Mutational analysis of a nanobody designed against a glutaredoxin domain-containing protein

The target was a glutaredoxin domain-containing protein from Caudoviricetes.

Target sequence: MSYLVYGKENCKFCTAAKNLLDAKGKKYTYKQIGVDTTKEELLEFCQEFGVIPRTVPQIFCDSFGEMDYIGGFEELEKAIKFDI

Starting nanobody, numbered sequentially rather than by an antibody scheme: QVQLQESGGGLVQAGGSLRLSCAASGHTSSIRAMGWFRQAPGKEREFVGAIRWSSGSTSYADSVKDRFTISRDNAKNTVYLEMNNLKPEDTAVYYCAALSGKRGLFYVPEFYDYWGQGTQVTVSS

Modelled complex:
């Protein structure tokens, strides 16, 4: 199980998401828009899930061999408490 | 709206088998995954397994892996949970759930939009 976080510099909830994943001992990849990826690449990826990425962070999880869309920090908080 | 109805629960001796069914009706074209959850008295609802609608891919909790199998019949919009080598600790109310929203950790019950009423499975020693 591995998380994927898209974020920006100076993003309060992006930092909170990383801190939460670190505190729970979860593996994750962080991609900074404009550094590690482009806005266009994020948009194309989110289209696979029917999502328009209007905010950051955008968080995904590769669990059981398939990628799932979580949402933002609030959704990550909900998801992480049901860790398997 | 989607409606879910579980069936097939009952009393079985340890080592036995049961097959649960979950029939979906209504706006079933919106379903992205179907999940099975269970809740024993005094415990929180836990993930049992799920099937992704488009790929047919299945996933299971470690406690039931190799004993439980999820399958589907797309013509009937029905999902099955075949439970083999049942143990007393499998005793619970089993719930079927449907994920139709864009968000979806399929092992997290809060992401499921629709729930059945549950069917009791009791495994005696």
């Amino acid at each position: 199980m591995s998380y994927l976080v898209y974020g920006k510099e100076n993003c309060k909830f992006c930092t909170a998401a990383k801190n939460l994943l670190d505190a729970k001992g979860k593996k994750y990849t962080y991609k900074q828009i404009g550094v590690d990826t482009t806005k266009e690449e994020l948009l194309e990826f989110c289209q696979e899930f029917g999502v328009i990425p209007r905010t950051v962070p955008q968080i995904f999880c590769d669990s059981f061999g398939e990628m799932d869309y979580i949402g933002g920090f609030e959704e990550l908080e909900k998801a992480i408490k049901f860790d398997i | 709206q989607v409606q879910l109805q579980e069936s097939g629960g009952g009393l079985v001796q340890a080592g036995g088998s049961l097959r649960l069914s979950c029939a979906a009706s209504g706006h079933t074209s919106s379903i992205r995954a179907m999940g099975w959850f269970r809740q024993a008295p005094g415990k929180e609802r836990e993930f049992v397994g799920a099937i992704r609608w488009s790929s047919g891919s299945t996933s299971y909790a470690d406690s039931v892996k190799d004993r439980f199998t999820i399958s589907r019949d797309n013509a009937k919009n029905t999902v099955y949970l075949e439970m083999n080598n049942l143990k007393p600790e499998d005793t619970a109310v089993y719930y079927c759930a449907a994920l139709s929203g864009k968000r979806g950790l399929f092992y997290v019950p809060e992401f499921y939009d629709y729930w059945g009423q549950g069917t009791q499975v009791t495994v005696s020693s």

All structures, and the effects of mutations on the interface, were predicted computationally rather than measured.

The first design carried S59G in CDR2 and greatly outperformed the starting nanobody in silico. Ser59 had rested against target Phe64, which glycine only grazed, and binder Leu105 gained a contact with target Asp68. Removing the side chain may have let the nanobody settle more comfortably around the aromatic ring. This design became the parent sequence.

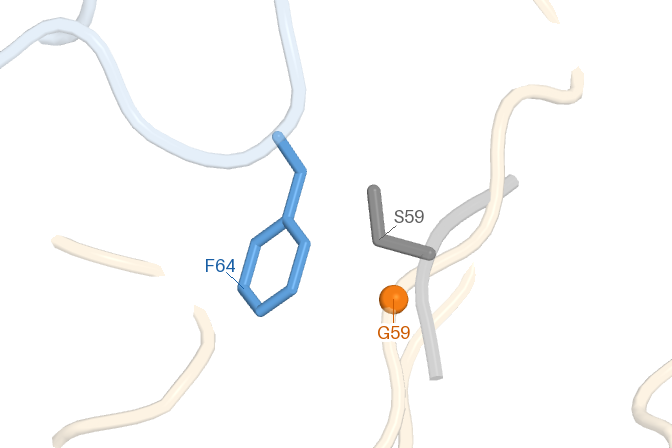
S59G beside target Phe64, with the old side chain in gray, the new one in orange and the target in blue. Only one of the repeated predictions is pictured each time, with dashes for its possible hydrogen bonds; a bond that most other predictions lack is treated as absent in the text.

For the CDR3 mutations L105T and Y107R, the predicted effect was negative. Thr105 formed hydrogen bonds with target Ser63 and Asp68 but lost Cys61, while Arg107 left target Phe82 and Ile84 for Phe64. The new polar bonds apparently did not repay the lost hydrophobic contact, and the pair was dropped.

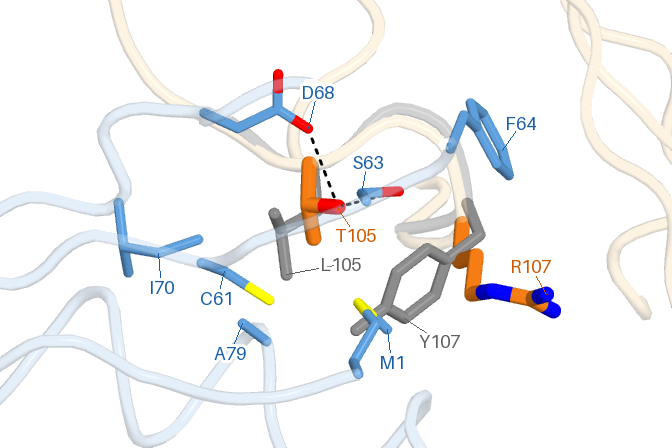
L105T and Y107R with target Met1, Cys61, Ser63, Phe64 and Asp68.

Combining G59S with G104Q was predicted to be severely damaging. The nanobody could not be placed reliably, and neither mutation was kept. Reversing the earlier gain probably contributed. Gly104 had also shared a backbone hydrogen bond with target Tyr69, which glutamine may have disturbed.

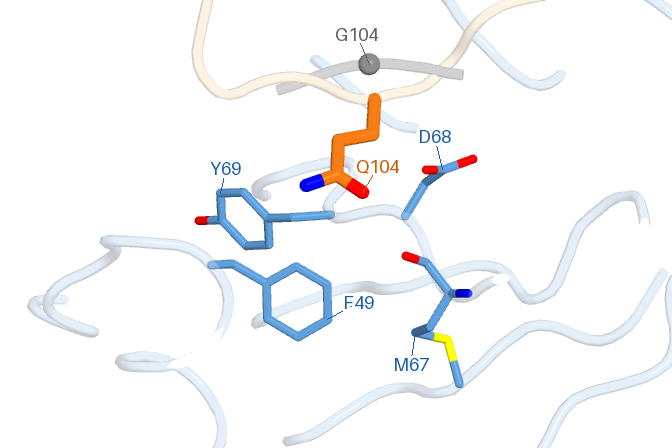
G104Q laid onto the parent pose, near target Phe49, Met67, Asp68 and Tyr69.

Together, F106L and Y107F were predicted to boost binding. Leu106 preserved the contact with target Phe64, which binder Phe47 now also reached in place of Ile84. Phe107 retained target Met1, Phe82 and Ile84 and added Asp83. A ring without a hydroxyl may suit this largely nonpolar patch, although the contributions could not be separated. Both mutations entered the parent sequence.

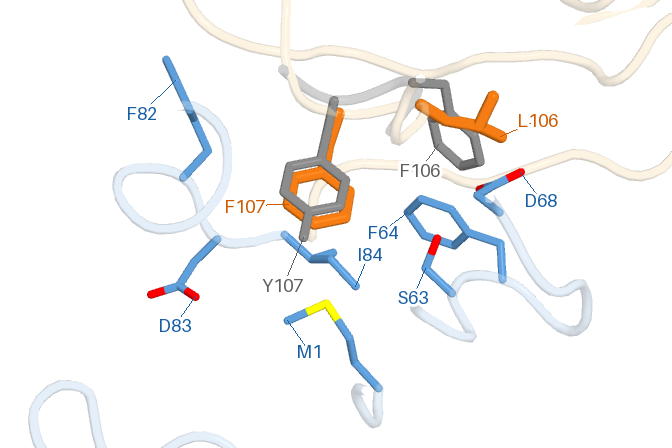
F106L and Y107F with target Met1, Phe64, Phe82, Asp83 and Ile84.

With G104R alone, predicted affinity was much lower. The backbone hydrogen bond to target Tyr69 disappeared, and arginine only skimmed Asp68 and Tyr69. Binder Lys102, Arg103 and Leu105 also lost interactions, suggesting a disturbance along the loop that gains by binder Phe47 and Arg52 did not offset. The parent sequence was retained.

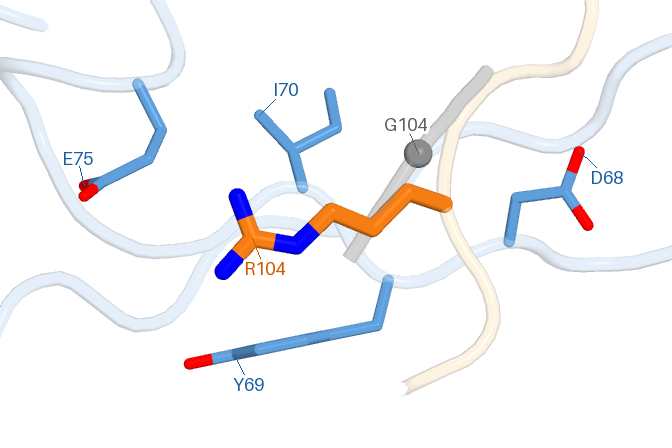
G104R near target Asp68, Tyr69, Ile70 and Glu75.

The design bearing R52S and P109E underperformed badly in silico and was discarded. No dependable pose emerged. In the parent, Arg52 formed salt bridges with target Glu66 and Asp68 and hydrogen bonds to the nearby backbone, while Pro109 lay against target Phe82. Serine lacks the charge and reach of arginine, and glutamate is a poor partner for an aromatic face, so either could have been responsible.

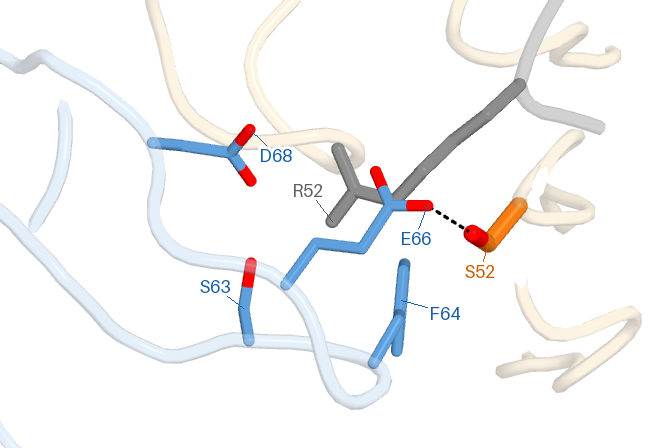
R52S with target Ser63, Phe64, Glu66 and Asp68.

L105Y with F107H was predicted to diminish binding sharply. Tyr105 reached more of the target, including Met1, Ser63 and Ala79, and hydrogen-bonded to Asp83. His107, however, lost target Phe82, Asp83 and Ile84. The bulky tyrosine may have displaced it, or the more polar histidine may have suited that patch poorly. Neither was adopted.

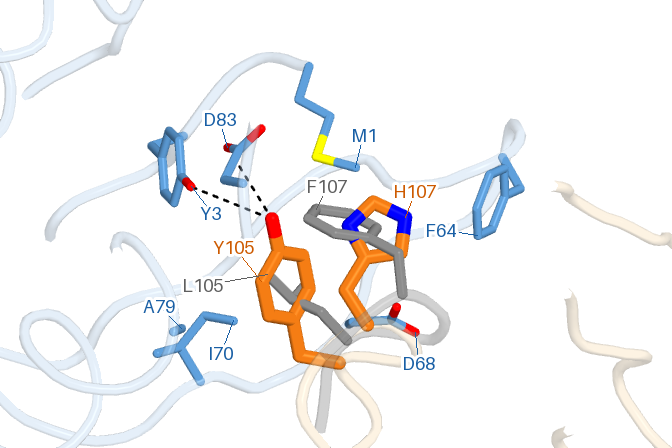
L105Y and F107H with target Met1, Phe64, Ile70, Ala79 and Asp83.

Predicted affinity was lower for R52K paired with R103Q, so the parent sequence stood. Lys52 kept the salt bridges to target Glu66 and Asp68 but lost arginine's hydrogen bonds to the Ser63 and Glu66 backbone. Gln103 exchanged a salt bridge with target Glu75 for a hydrogen bond to the Ile70 backbone. Arginine's combination of charge and multiple donors may have mattered at either site.

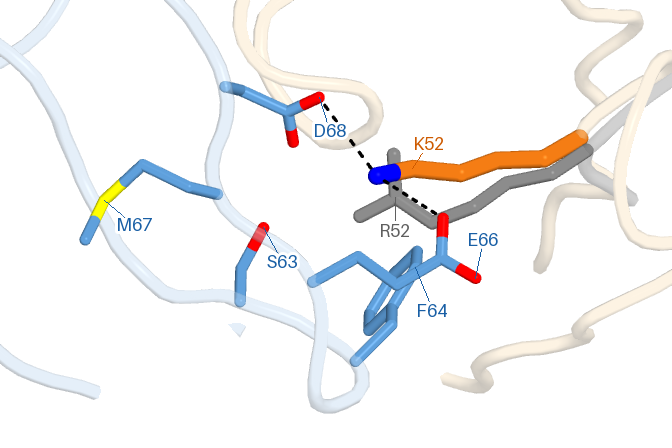
R52K with target Ser63, Glu66 and Asp68.

K102V left predicted affinity essentially unchanged and was not carried forward. Valine stayed against target Val51 while giving up lysine's contact and hydrogen bond with Gly50, which suggested that these contributed little.

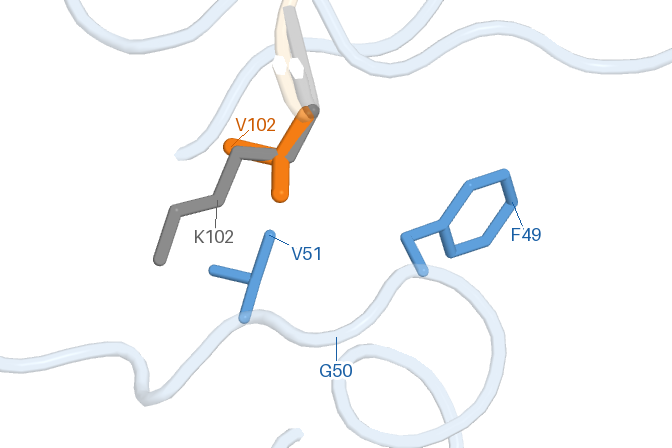
K102V beside target Phe49, Gly50 and Val51.

S57T was predicted to be tolerated, with no clear gain. Threonine, which also carries a hydroxyl, maintained the hydrogen bond to target Glu66. The parent sequence kept serine.

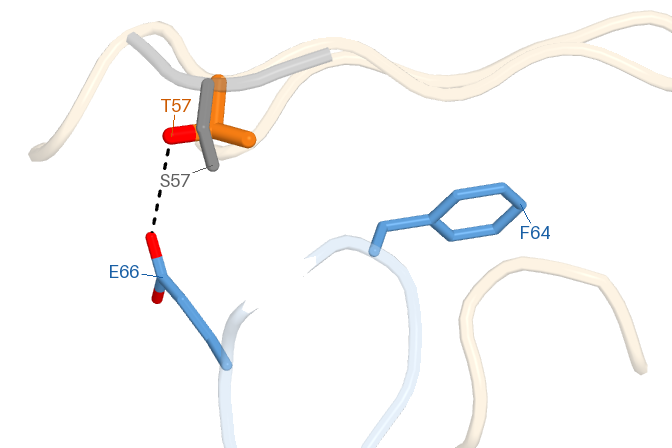
S57T beside target Phe64 and Glu66.

The predicted effect of S55A with E110R was strongly negative, and both were rejected. Alanine removed a hydrogen bond to target Glu66. Arg110 leaned on target Phe82, whereas glutamate had only brushed Lys78, and neighbouring binder Phe111 lost its contact with target Glu75. The cost could have arisen in either loop.

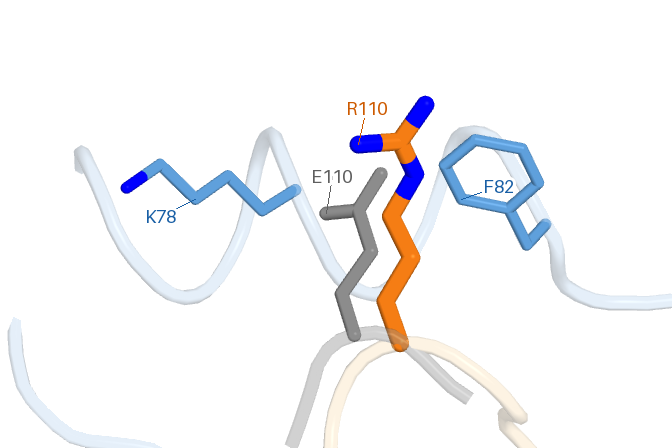
E110R near target Lys78 and Phe82.

A design combining L105M and L106F markedly underperformed in silico and was set aside. Met105 still touched target Cys61 and Ile70 but traded Asp68 for Tyr3, while Phe106 lost leucine's contact with target Phe64. Phenylalanine had made that contact in the starting nanobody, so its fit probably depended on its neighbours.

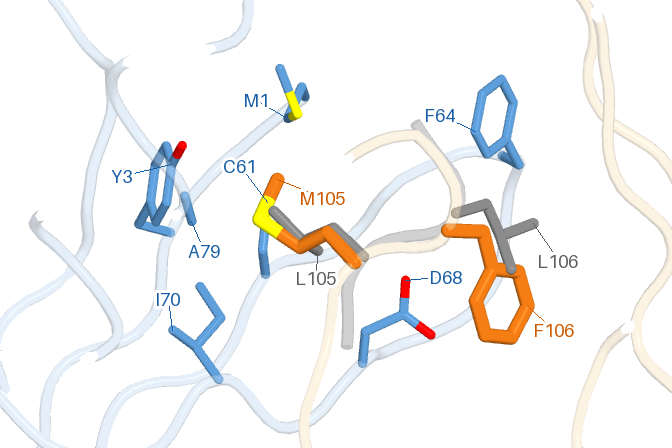
L105M and L106F with target Tyr3, Cys61, Phe64, Asp68 and Ile70.

G104D and F111L were jointly predicted to be highly damaging. Asp104 put a negative charge near target Glu66 and Asp68, and Leu111 lost phenylalanine's contacts with target Glu75 and Ala79. The pose shifted, and binder Ser55, Ser57 and Lys102 lost their hydrogen bonds to the target. Repulsion and reduced packing were both plausible causes, and the parent sequence was unchanged.

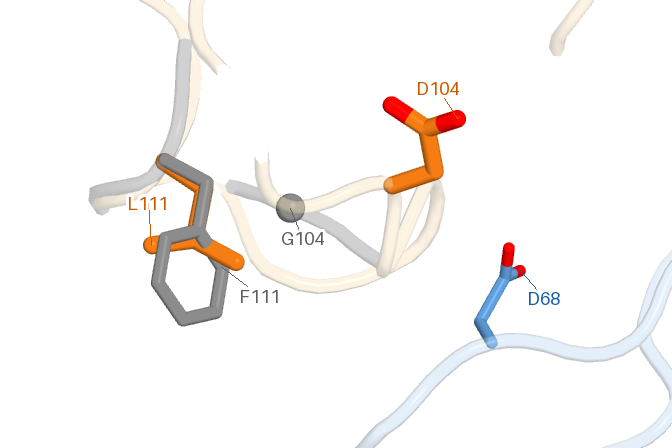
G104D and F111L with target Asp68, the parent nanobody laid onto the new pose.

G104R combined with D113N was predicted to be advantageous, and this design became the parent sequence. Arg104 lay against target Tyr69 in place of glycine's backbone hydrogen bond. Binder Lys102 gained contact with Tyr69 and lost its bond to Gly50, while binder Arg103 gave up packing against Tyr69 and Ile70 and paired with the backbone of target Phe49. Binder Arg52 also bonded to the target's Phe64 backbone.

Because G104R alone had fared so poorly on the same parent, D113N made the difference in this background. Yet residue 113 had no persistent target contact before or after, so the contacts did not explain how. An indirect influence on the shape of CDR3 was one possibility.

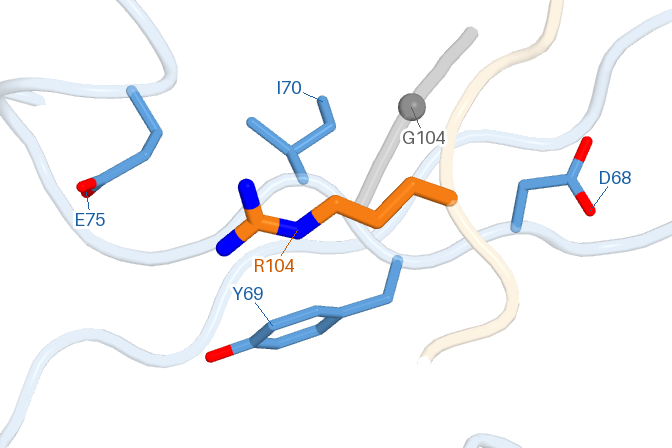
G104R with target Asp68, Tyr69, Ile70 and Glu75.

R52K with F111H gave far lower predicted affinity and was not retained. The complex could not be modelled with confidence. Lysine had earlier failed to reproduce the bonds from Arg52 to the target backbone, and histidine was a more polar replacement for a ring that covered target Ile70, Glu75 and Ala79. Both may have contributed.

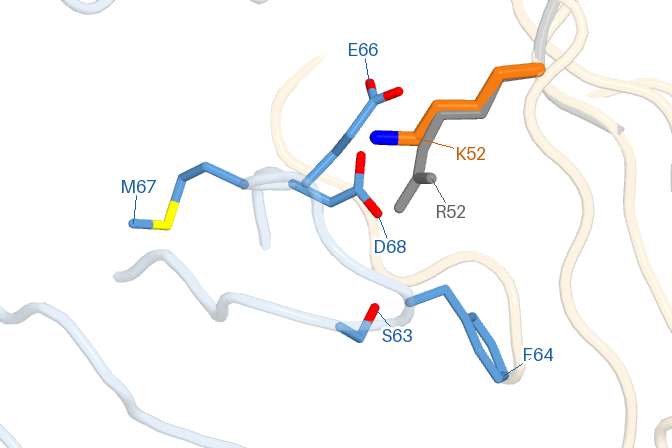
R52K laid onto the parent pose, near target Ser63, Phe64, Glu66 and Asp68.

S57Y and F107L together were predicted to diminish binding. Tyr57 lost the hydrogen bond to target Glu66, and Leu107 moved from target Phe82 and Ile84 toward Phe64, as arginine and histidine had done. Binder Arg104 also parted from target Tyr69. Any of these losses could have mattered, and the design was dropped.

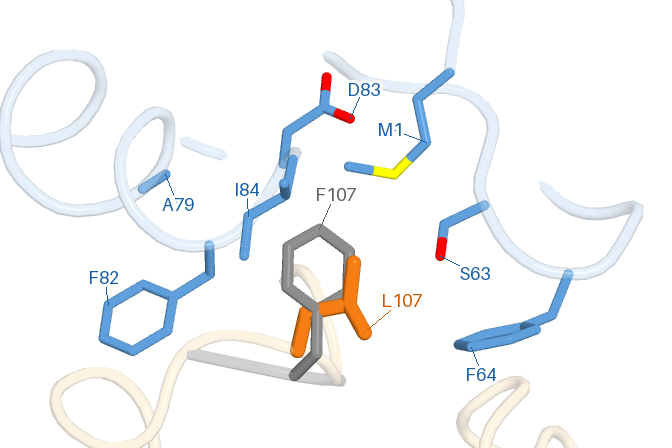
F107L with target Met1, Phe64, Phe82 and Ile84.

K102V, tried on the updated parent sequence, had a roughly neutral predicted effect. Valine kept the contact with target Tyr69 but not Val51, again suggesting a permissive position. Lysine remained in place.

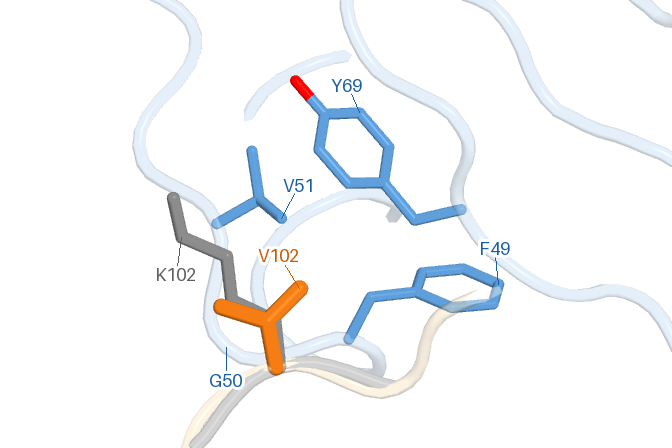
K102V near target Phe49, Gly50, Val51 and Tyr69.

The R103G and F107I design underperformed by a wide margin in silico and was discarded. Gly103 kept a backbone hydrogen bond with target Tyr69 but lost the salt bridge to Glu48 and the interactions with Phe49 and Met67. Ile107 held target Met1 and Phe82 but lost Ile84, and binder Phe111 came away from target Ala79. Losing arginine was probably costly, although its effect was not isolated.

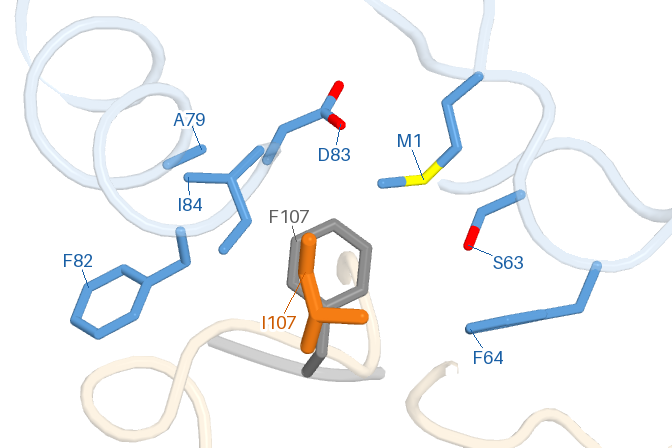
F107I with target Met1, Phe64, Phe82, Asp83 and Ile84.

For L106H, the predicted effect was severely negative, and the mutation was rejected. No reliable binding mode was found. Leu106 had only lightly touched target Phe64 and Asp68, so its contacts did not account for so large a loss; it may instead have supported the loop.

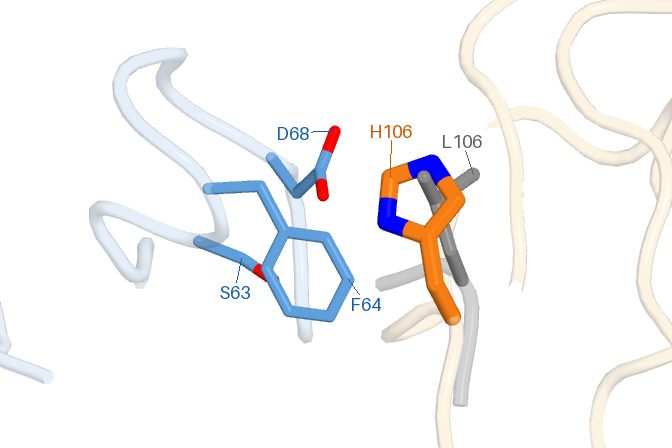
L106H near target Ser63, Phe64 and Asp68.

The best design overall carried S59G, G104R, F106L, Y107F and D113N. It greatly outperformed the starting nanobody in silico, and its interface was predicted with confidence.

Final sequence: QVQLQESGGGLVQAGGSLRLSCAASGHTSSIRAMGWFRQAPGKEREFVGAIRWSSGSTGYADSVKDRFTISRDNAKNTVYLEMNNLKPEDTAVYYCAALSGKRRLLFVPEFYNYWGQGTQVTVSS

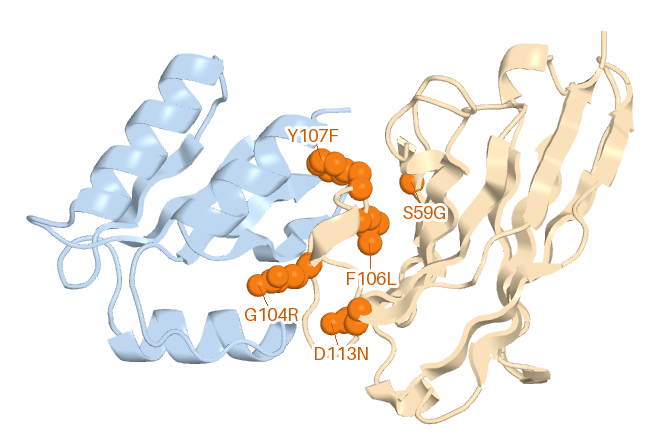
The final complex, with the target in pale blue, the nanobody in pale orange and the side chains that differ from the start as orange spheres.

Taken together, the predictions favored a binder that met the target's acidic Glu66 and Asp68 with arginine at position 52, supported by small hydroxyl side chains at 55 and 57, and that placed glycine at 59 beside target Phe64. In CDR3 they favored hydrophobic residues of particular shapes: Leu105 against target Cys61 and Ile70, leucine at 106, Phe107 against target Met1, Phe82 and Ile84, and Phe111 against target Ile70, Glu75 and Ala79. Binder Arg103 supplied a salt bridge and backbone pairing, whereas position 102 accepted lysine or valine. Arginine at 104 was favored over glycine only alongside Asn113.

The predictions argued against histidine at 106, negative charge at 104, replacing the arginines at 52 and 103, and giving up Leu105 or the phenyl rings at 107 and 111. Most of these preferences came from paired mutations and were therefore less certain than those isolated by a single change.